Designing a minibinder for a bacterial TfoX N-terminal domain

The binder covers a surface of strands and loops on a bacterial TfoX N-terminal domain-containing protein, where methionines and aromatic rings lie among several lysines. All structures and outcomes here are a model's predictions, and none was measured in a laboratory.

Target sequence: MDKAIEGFHDYVMNDVLGDVRGVTSKKMFGGYGIYKNGTIFALIVDNGELYFKVDEELKEKFKKAGSEPFVYTGHKTKKATEMPYWLLPEKVMEDPDELQEWVEDSVAVSKKSKK

Starting binder, 69 residues: QDVDFKGMSYRDLVRYAYEIEPELRAQAKEMFDGGVSPEVIREMVEDAIDDLFAEWREYKRAERAAAAQ

A model of the two together, with the target as the first chain:
Amino acid sequence: MDKAIEGFHDYVMNDVLGDVRGVTSKKMFGGYGIYKNGTIFALIVDNGELYFKVDEELKEKFKKAGSEPFVYTGHKTKKATEMPYWLLPEKVMEDPDELQEWVEDSVAVSKKSKK
Amino acid sequence: QDVDFKGMSYRDLVRYAYEIEPELRAQAKEMFDGGVSPEVIREMVEDAIDDLFAEWREYKRAERAAAAQ
Repeated sequence: MDKAIEGFHDYVMNDVLGDVRGVTSKKMFGGYGIYKNGTIFALIVDNGELYFKVDEELKEKFKKAGSEPFVYTGHKTKKATEMPYWLLPEKVMEDPDELQEWVEDSVAVSKKSKK
Repeated sequence: QDVDFKGMSYRDLVRYAYEIEPELRAQAKEMFDGGVSPEVIREMVEDAIDDLFAEWREYKRAERAAAAQ
């Protein structure tokens, strides 16, 4: 598990986001938070998936692409809660120009909510 | 986590949990700033601590089993 998550993290940081300027990461609760110039915009969770931050408007773009939200299920409570982070479509992950656009969309969402 | 349980007593584990609390609090703040609800964050923190203790118990259980052979 940890080795698979570390490998995916390296792939995301070095290959997927390799040409995106100012990208850093921090370990968070068994996964990673991903930042652009200090603004969090994405998560890598413990199942090796990459999720981008959305608001109500941006989630419609993700829905149209066949995406779905990250759902956190409490280990003891078994309560499932939808997070405001949606799965990055594989097609976008593999298209550098489109990826740049989706990154900027999620960063903009995060900047609005940070205030 | 990269914690080494070898030679760690239950009291050592409790002290370790206290030592990592500031880092967990910093991660909680990052998740809150990232739009995660306080309720989910509380669950994530509690789950992380409970998982740490559960992992320690499994390590100690395995350690005792190996010593008995």

The binder meets this surface mainly through two helices and the loop joining them. Every swap is in the binder, and each design is built from and compared with the running best, initially the starting binder.

1. What does Met44→Gln + Asp47→Asn do in the second helix? Prediction: The design ranks far lower. Met44 originally rests against the target's Phe29 and Tyr72, while Asp47 hydrogen-bonds to that tyrosine and the backbone of target His75. The variant cannot be placed reliably, so its contacts are unknown. Losing a nonpolar side chain, a negative charge or both could be responsible.

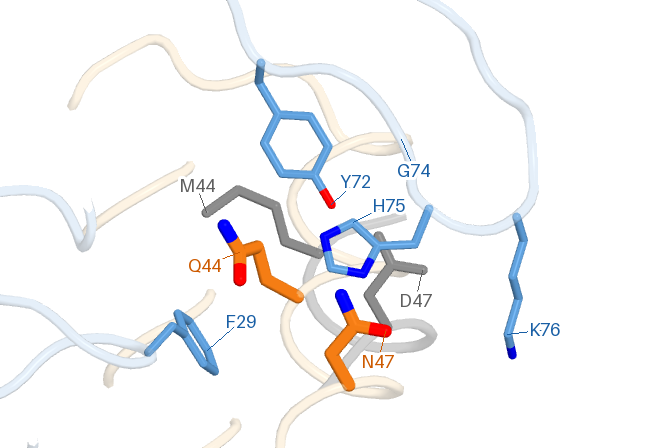
Asp47→Asn + Met44→Gln, with old side chains in gray, new ones in orange, and target residues including Phe29, Tyr72 and His75 in blue. In every panel, a dashed line is a polar contact in that particular model; some don't hold up in repeat predictions, and the text doesn't count them.

2. How do two aromatic rings, Glu43→Trp + Met44→Phe, fare in that helix? Prediction: They come out far behind. Glu43 had a hydrogen bond to target Thr77, and the model now finds no convincing arrangement of the complex. Phenylalanine keeps position 44 nonpolar, so bulk or shape may be the problem, though either swap could be at fault.

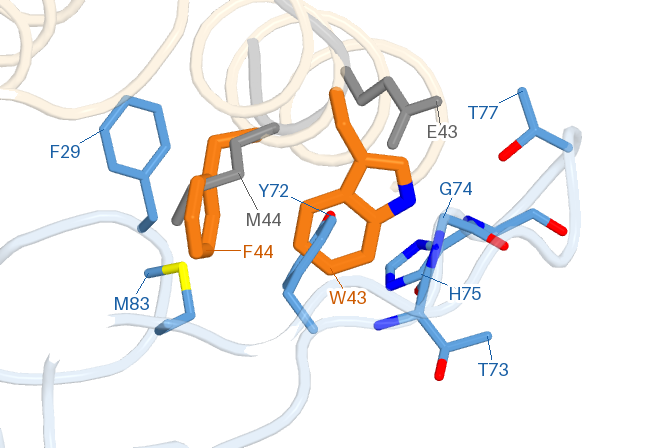
Met44→Phe + Glu43→Trp, overlaid on the earlier pose, near target Phe29, Tyr72 and Thr77.

3. What follows from Gln1→Ser + Trp56→Tyr, at the binder's N-terminus and late in the second helix? Prediction: The design ranks higher and becomes the running best. Neither new residue holds a steady contact with the target, although binder Asp2 gains a hydrogen bond to the backbone of target Met1. The contacts do not clearly explain the gain.

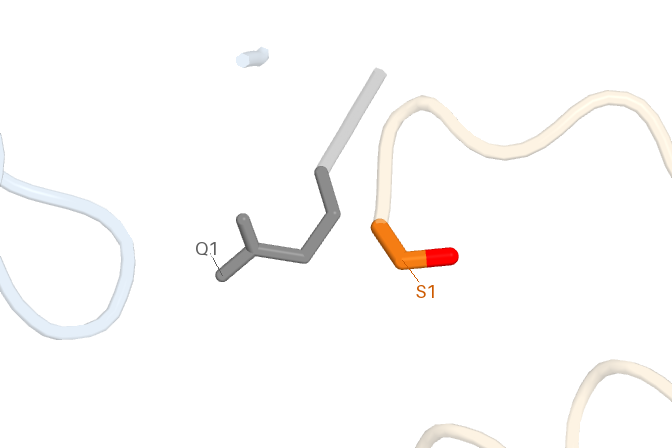
Gln1→Ser, with no target residue near enough to draw.

4. What about Glu30→Leu + Val45→Lys + Asp47→Gln, spanning both helices? Prediction: The modelled interaction gets weaker. Glu30 forms a salt bridge with target Lys26 and a hydrogen bond with target Tyr35, and leucine can make neither. Gln47 still touches target His75 but lacks the aspartate's hydrogen bonds, while Lys45 replaces valine against target Phe29. The missing polar links are a plausible cause.

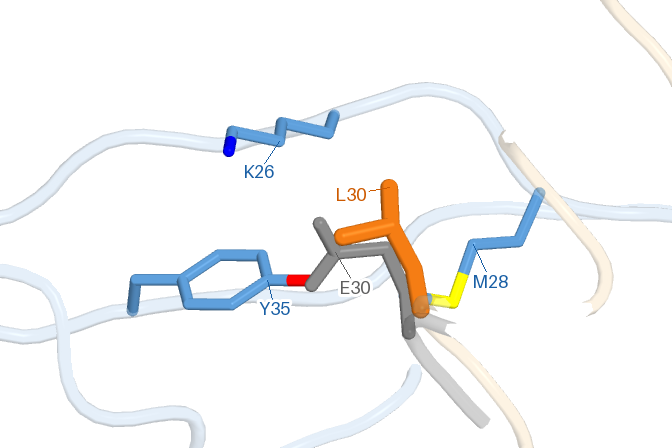
Glu30→Leu beside target Lys26, Met28 and Tyr35.

5. How does the first helix respond to Glu30→Tyr + Met31→Lys? Prediction: There is a large predicted loss. The binder shifts, and Tyr30 reaches target Ile40 and Lys114, without the old salt bridge to target Lys26. Lys31 keeps methionine's contacts with target Met28 and Leu43 but leaves Phe29. A charge probably suits this nonpolar patch poorly, though the two effects cannot be separated.

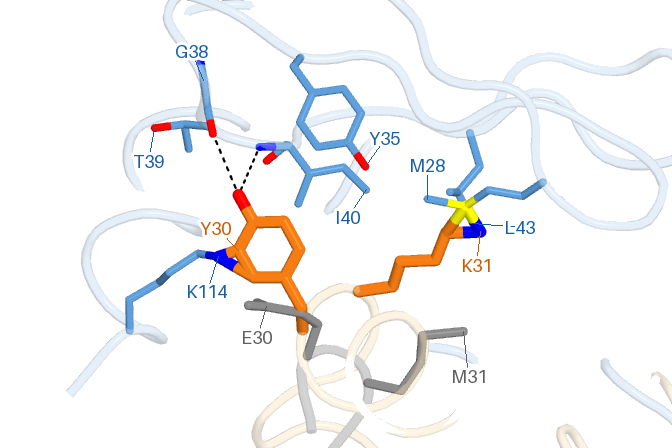
Glu30→Tyr + Met31→Lys, with the old binder overlaid on the new pose, near target Met28, Tyr35, Ile40 and Leu43.

6. What happens with Gly34→Val + Asp51→Ser, in the connecting loop and second helix? Prediction: This design falls far behind. The backbone of Gly34 hydrogen-bonds to target Lys53 and Tyr85, whereas Val34 presses against both and keeps only the Lys53 bond. Ser51 loses the aspartate's hydrogen bond to target His75. A branched side chain may hinder the loop's turn, but this pair alone cannot show that.

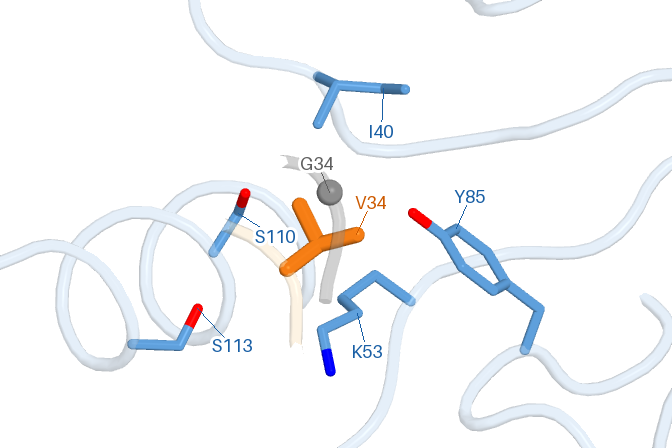
Gly34→Val near target Ile40, Lys53 and Tyr85.

7. Does shortening an acid in the second helix, Glu43→Asp, matter? Prediction: The ranking is about level, and the swap is not kept. Asp43 retains the hydrogen bond to target Thr77, though it no longer nestles against that residue. This suggests that either acid can serve as the threonine's partner.

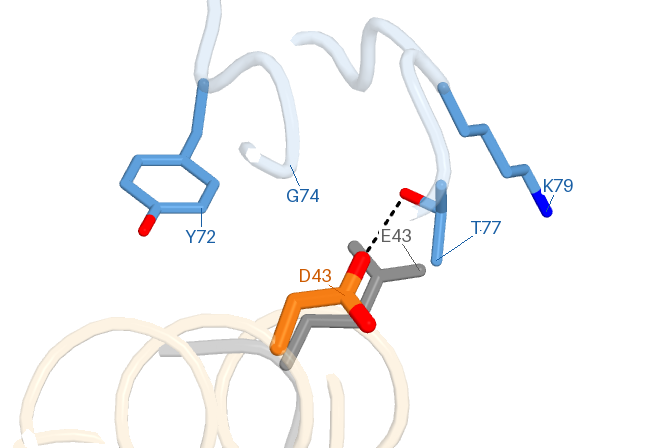
Glu43→Asp near target Tyr72, Gly74, Thr77 and Lys79.

8. Where does Glu43→Asn + Asp47→Trp + Asp50→Trp land? Prediction: It lands far lower in the ranking. The original acids line the second helix and engage the target's Tyr72, His75, Lys76 and Thr77, with Asp50 forming a salt bridge to the lysine. No dependable placement emerges for the variant. Removing those charges while adding large rings likely spoils the match to this polar stretch.

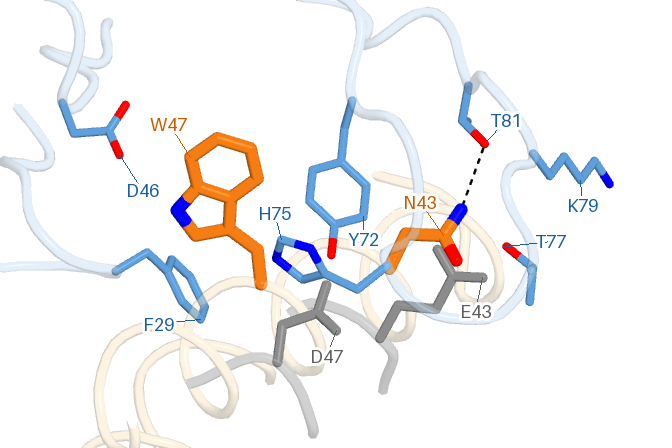
Asp47→Trp + Glu43→Asn with target residues including Tyr72, His75 and Thr77.

9. What is the effect of Gly34→Asn + Glu39→Lys, in and just after the connecting loop? Prediction: The design comes out behind. Asn34 touches target Lys53 and hydrogen-bonds to target Ser110, but glycine's backbone bonds disappear. At position 39, a salt bridge with target Lys79 gives way to two neighbouring positive charges. Either repulsion or an altered loop could explain the loss.

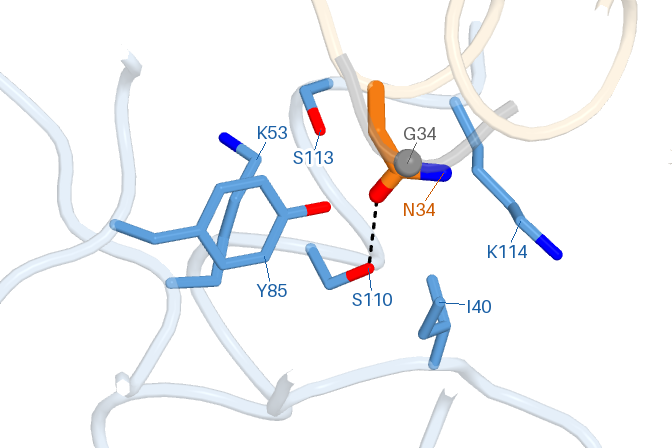
Gly34→Asn near target Lys53, Tyr85 and Ser110.

10. How does Asp2→Ile + Val36→Phe + Asp50→Glu compare? Prediction: It ranks lower. In the connecting loop, Phe36 adds target Leu43 and Phe70 to valine's contact with target Met83, but binder Met31 loses its hold on that leucine. Ile2 drops the hydrogen bond to target Met1, and Glu50 preserves the salt bridge to target Lys76. The larger ring may gain contacts at its neighbours' expense.

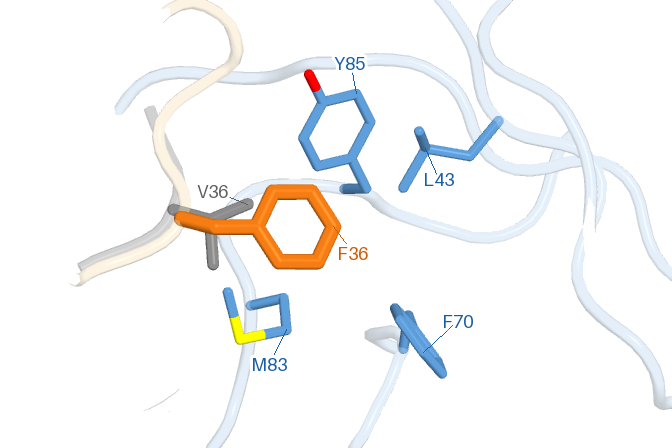
Val36→Phe among target Leu43, Phe70, Met83 and Tyr85.

11. What comes of Ala28→Tyr + Asp47→His, one swap in each helix? Prediction: The modelled interaction weakens. Tyr28, like alanine, only grazes target Phe29. His47 keeps the hydrogen bond to target Tyr72 but not the one to the backbone of target His75. The binder also shifts, and its Gln27 loses contact with target Phe29, perhaps because the added bulk needs room.

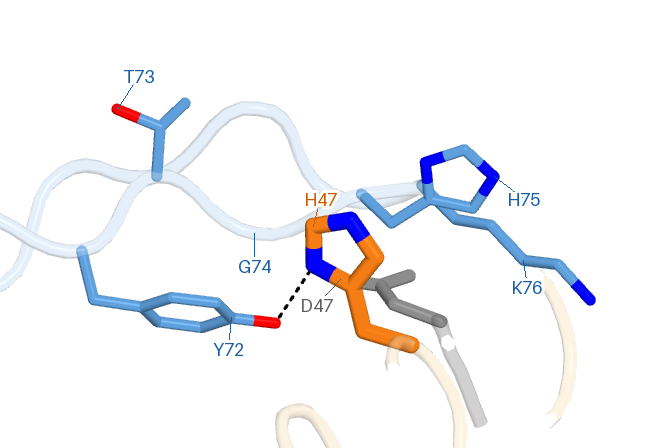
Asp47→His near target Tyr72, Gly74 and His75.

12. What does the model make of Gly34→Val + Asp47→Thr + Asp50→Tyr? Prediction: The predicted loss is large. The old residues link the connecting loop to target Lys53 and Tyr85, and the second helix to target Tyr72, His75 and Lys76. The new complex is too uncertain for its contacts to be read. Disturbing both regions together may be more than the interface tolerates.

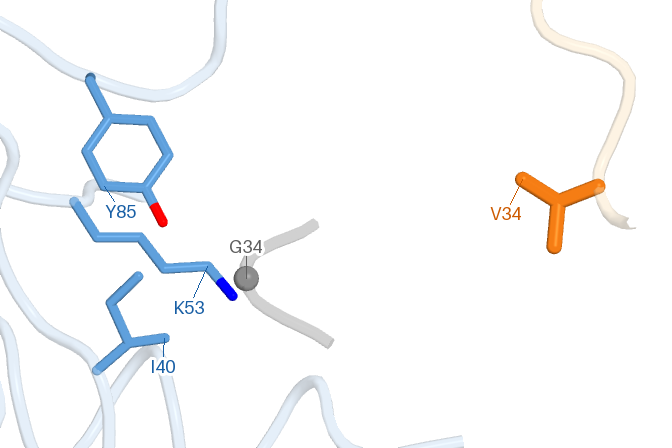
Gly34→Val, overlaid on the earlier pose, near target Ile40, Lys53 and Tyr85.

13. What does Gln27→Ile do in the first helix? Prediction: It ranks lower. Glutamine lies against target Met28 and Phe29 and hydrogen-bonds to the latter's backbone, while isoleucine keeps only the Met28 contact. The position appears to favor a longer side chain whose polar tip can reach the target's backbone.

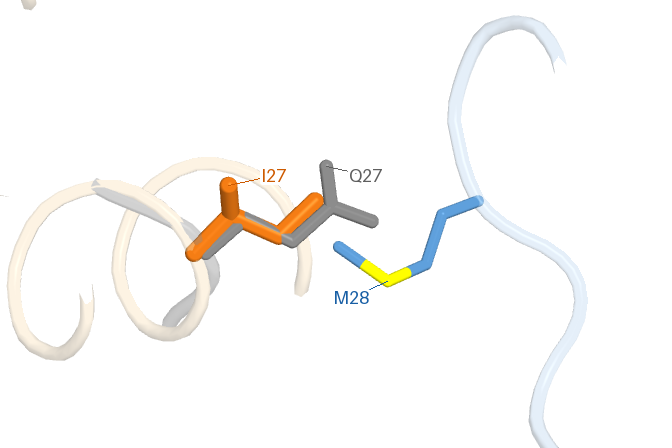
Gln27→Ile, with the old binder overlaid on the new pose, beside target Met28.

14. How does Asp51→Ser fare alone? Prediction: The ranking is essentially unchanged, and the running best stands. Serine only brushes target His75, so the aspartate's hydrogen bond there seems dispensable. This points to Gly34→Val as the main cause of the large loss in design 6.

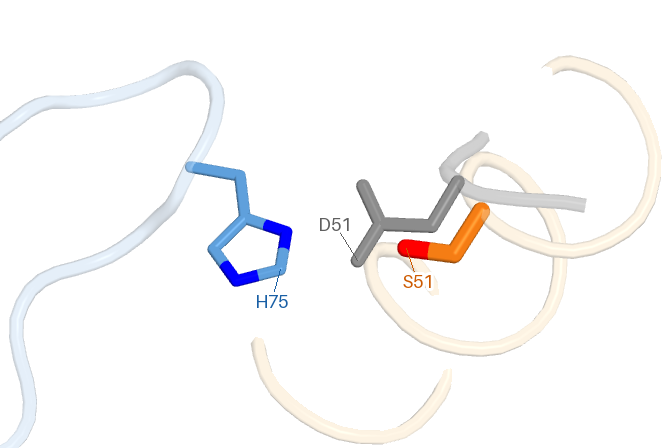
Asp51→Ser beside target His75.

15. What about Leu24→Lys + Glu30→Asp in the first helix? Prediction: The pair comes out behind. Position 24 hardly meets target Phe29 with either side chain. Asp30 keeps the links to target Lys26 and Tyr35 but no longer lies against target Met28. Glutamate's extra length may help, though the new lysine could also account for the loss.

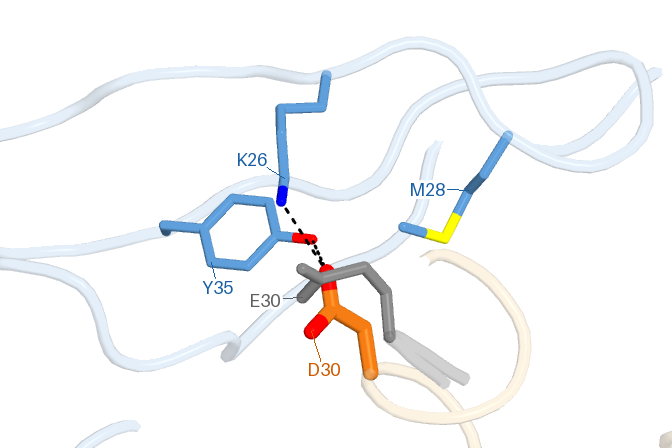
Glu30→Asp beside target Lys26, Met28 and Tyr35.

16. What follows from Ile41→Lys in the second helix? Prediction: The modelled interaction gets stronger, making this the running best. Neither side chain contacts the target steadily. Elsewhere, binder Leu24 settles against target Phe29, binder Gln27 moves its hydrogen bond to the backbone of target Lys27, and binder Gly34 loses its bond to target Tyr85. The benefit may be indirect, and the contacts leave its cause unclear.

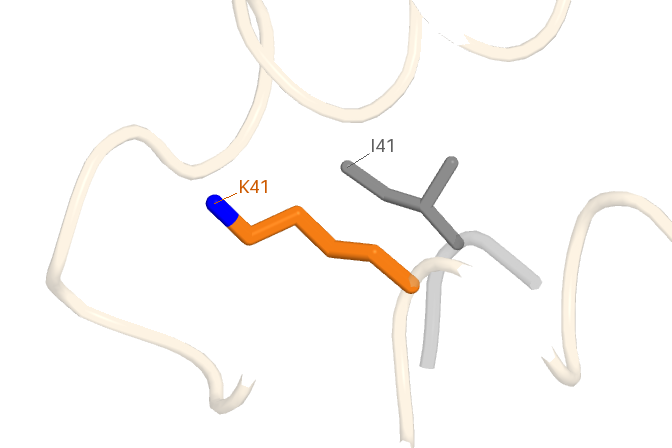
Ile41→Lys, with no target residue close enough to appear.

17. What happens with Glu23→Ile + Phe32→Leu + Gly35→Ser, in the first helix and connecting loop? Prediction: The design comes out ahead, and all three swaps are kept. Phe32 touched target Met83, Pro84 and Tyr85, whereas Leu32 meets only the proline, which Ser35 now skims. Position 23 still has no steady target contact. Binder Asp33 gains contact with target Pro84, as does binder Met44 with target Met83. The loop may sit more comfortably, but no single swap can take the credit.

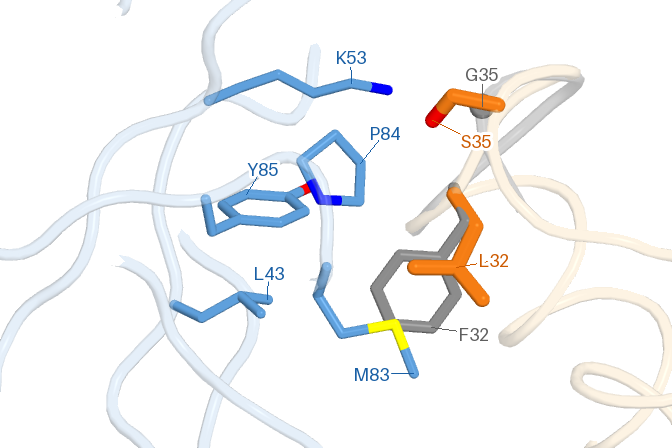
Phe32→Leu + Gly35→Ser near target Met83, Pro84 and Tyr85.

Design 17 is the overall best, carrying Gln1→Ser + Glu23→Ile + Phe32→Leu + Gly35→Ser + Ile41→Lys + Trp56→Tyr. It ranks far higher than the starting binder, and its interface is predicted with confidence.

Final sequence: SDVDFKGMSYRDLVRYAYEIEPILRAQAKEMLDGSVSPEVKREMVEDAIDDLFAEYREYKRAERAAAAQ

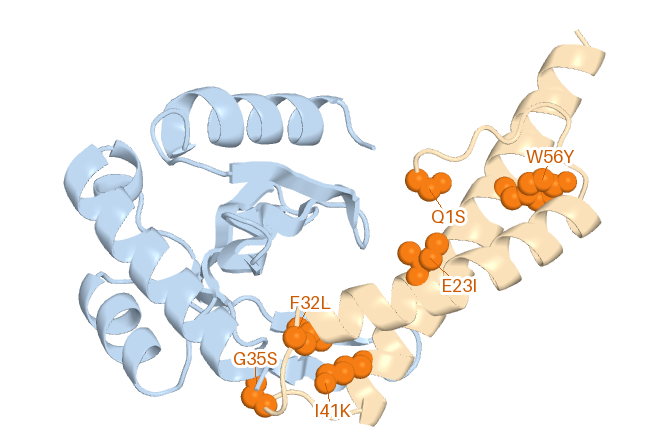
The final complex, with the target pale blue, the binder pale orange, and side chains that differ from the start as orange spheres.

What does this target want from a binder? The predictions favor a flexible nonpolar centre, with binder Met31 against target Met28, Phe29, Leu43 and Tyr85, and binder Met44 against target Phe29, Tyr72 and Met83. Around it they favor well-matched polar groups: Gln27 reaching the target's backbone, Glu30 pairing with target Lys26 and Tyr35, either acid at position 43 for target Thr77, Asp47 for target Tyr72 and His75, and an acid at position 50 for target Lys76. Much of this evidence comes from combined swaps, so the individual contributions remain uncertain.

The predictions also favor keeping glycine at binder position 34, and they argue against putting charge into the nonpolar centre, facing target Lys79 with another lysine, or replacing the interface acids with bulky rings. The predicted gains all come from swaps in the connecting loop or at positions with little target contact, with the main contact residues left in place.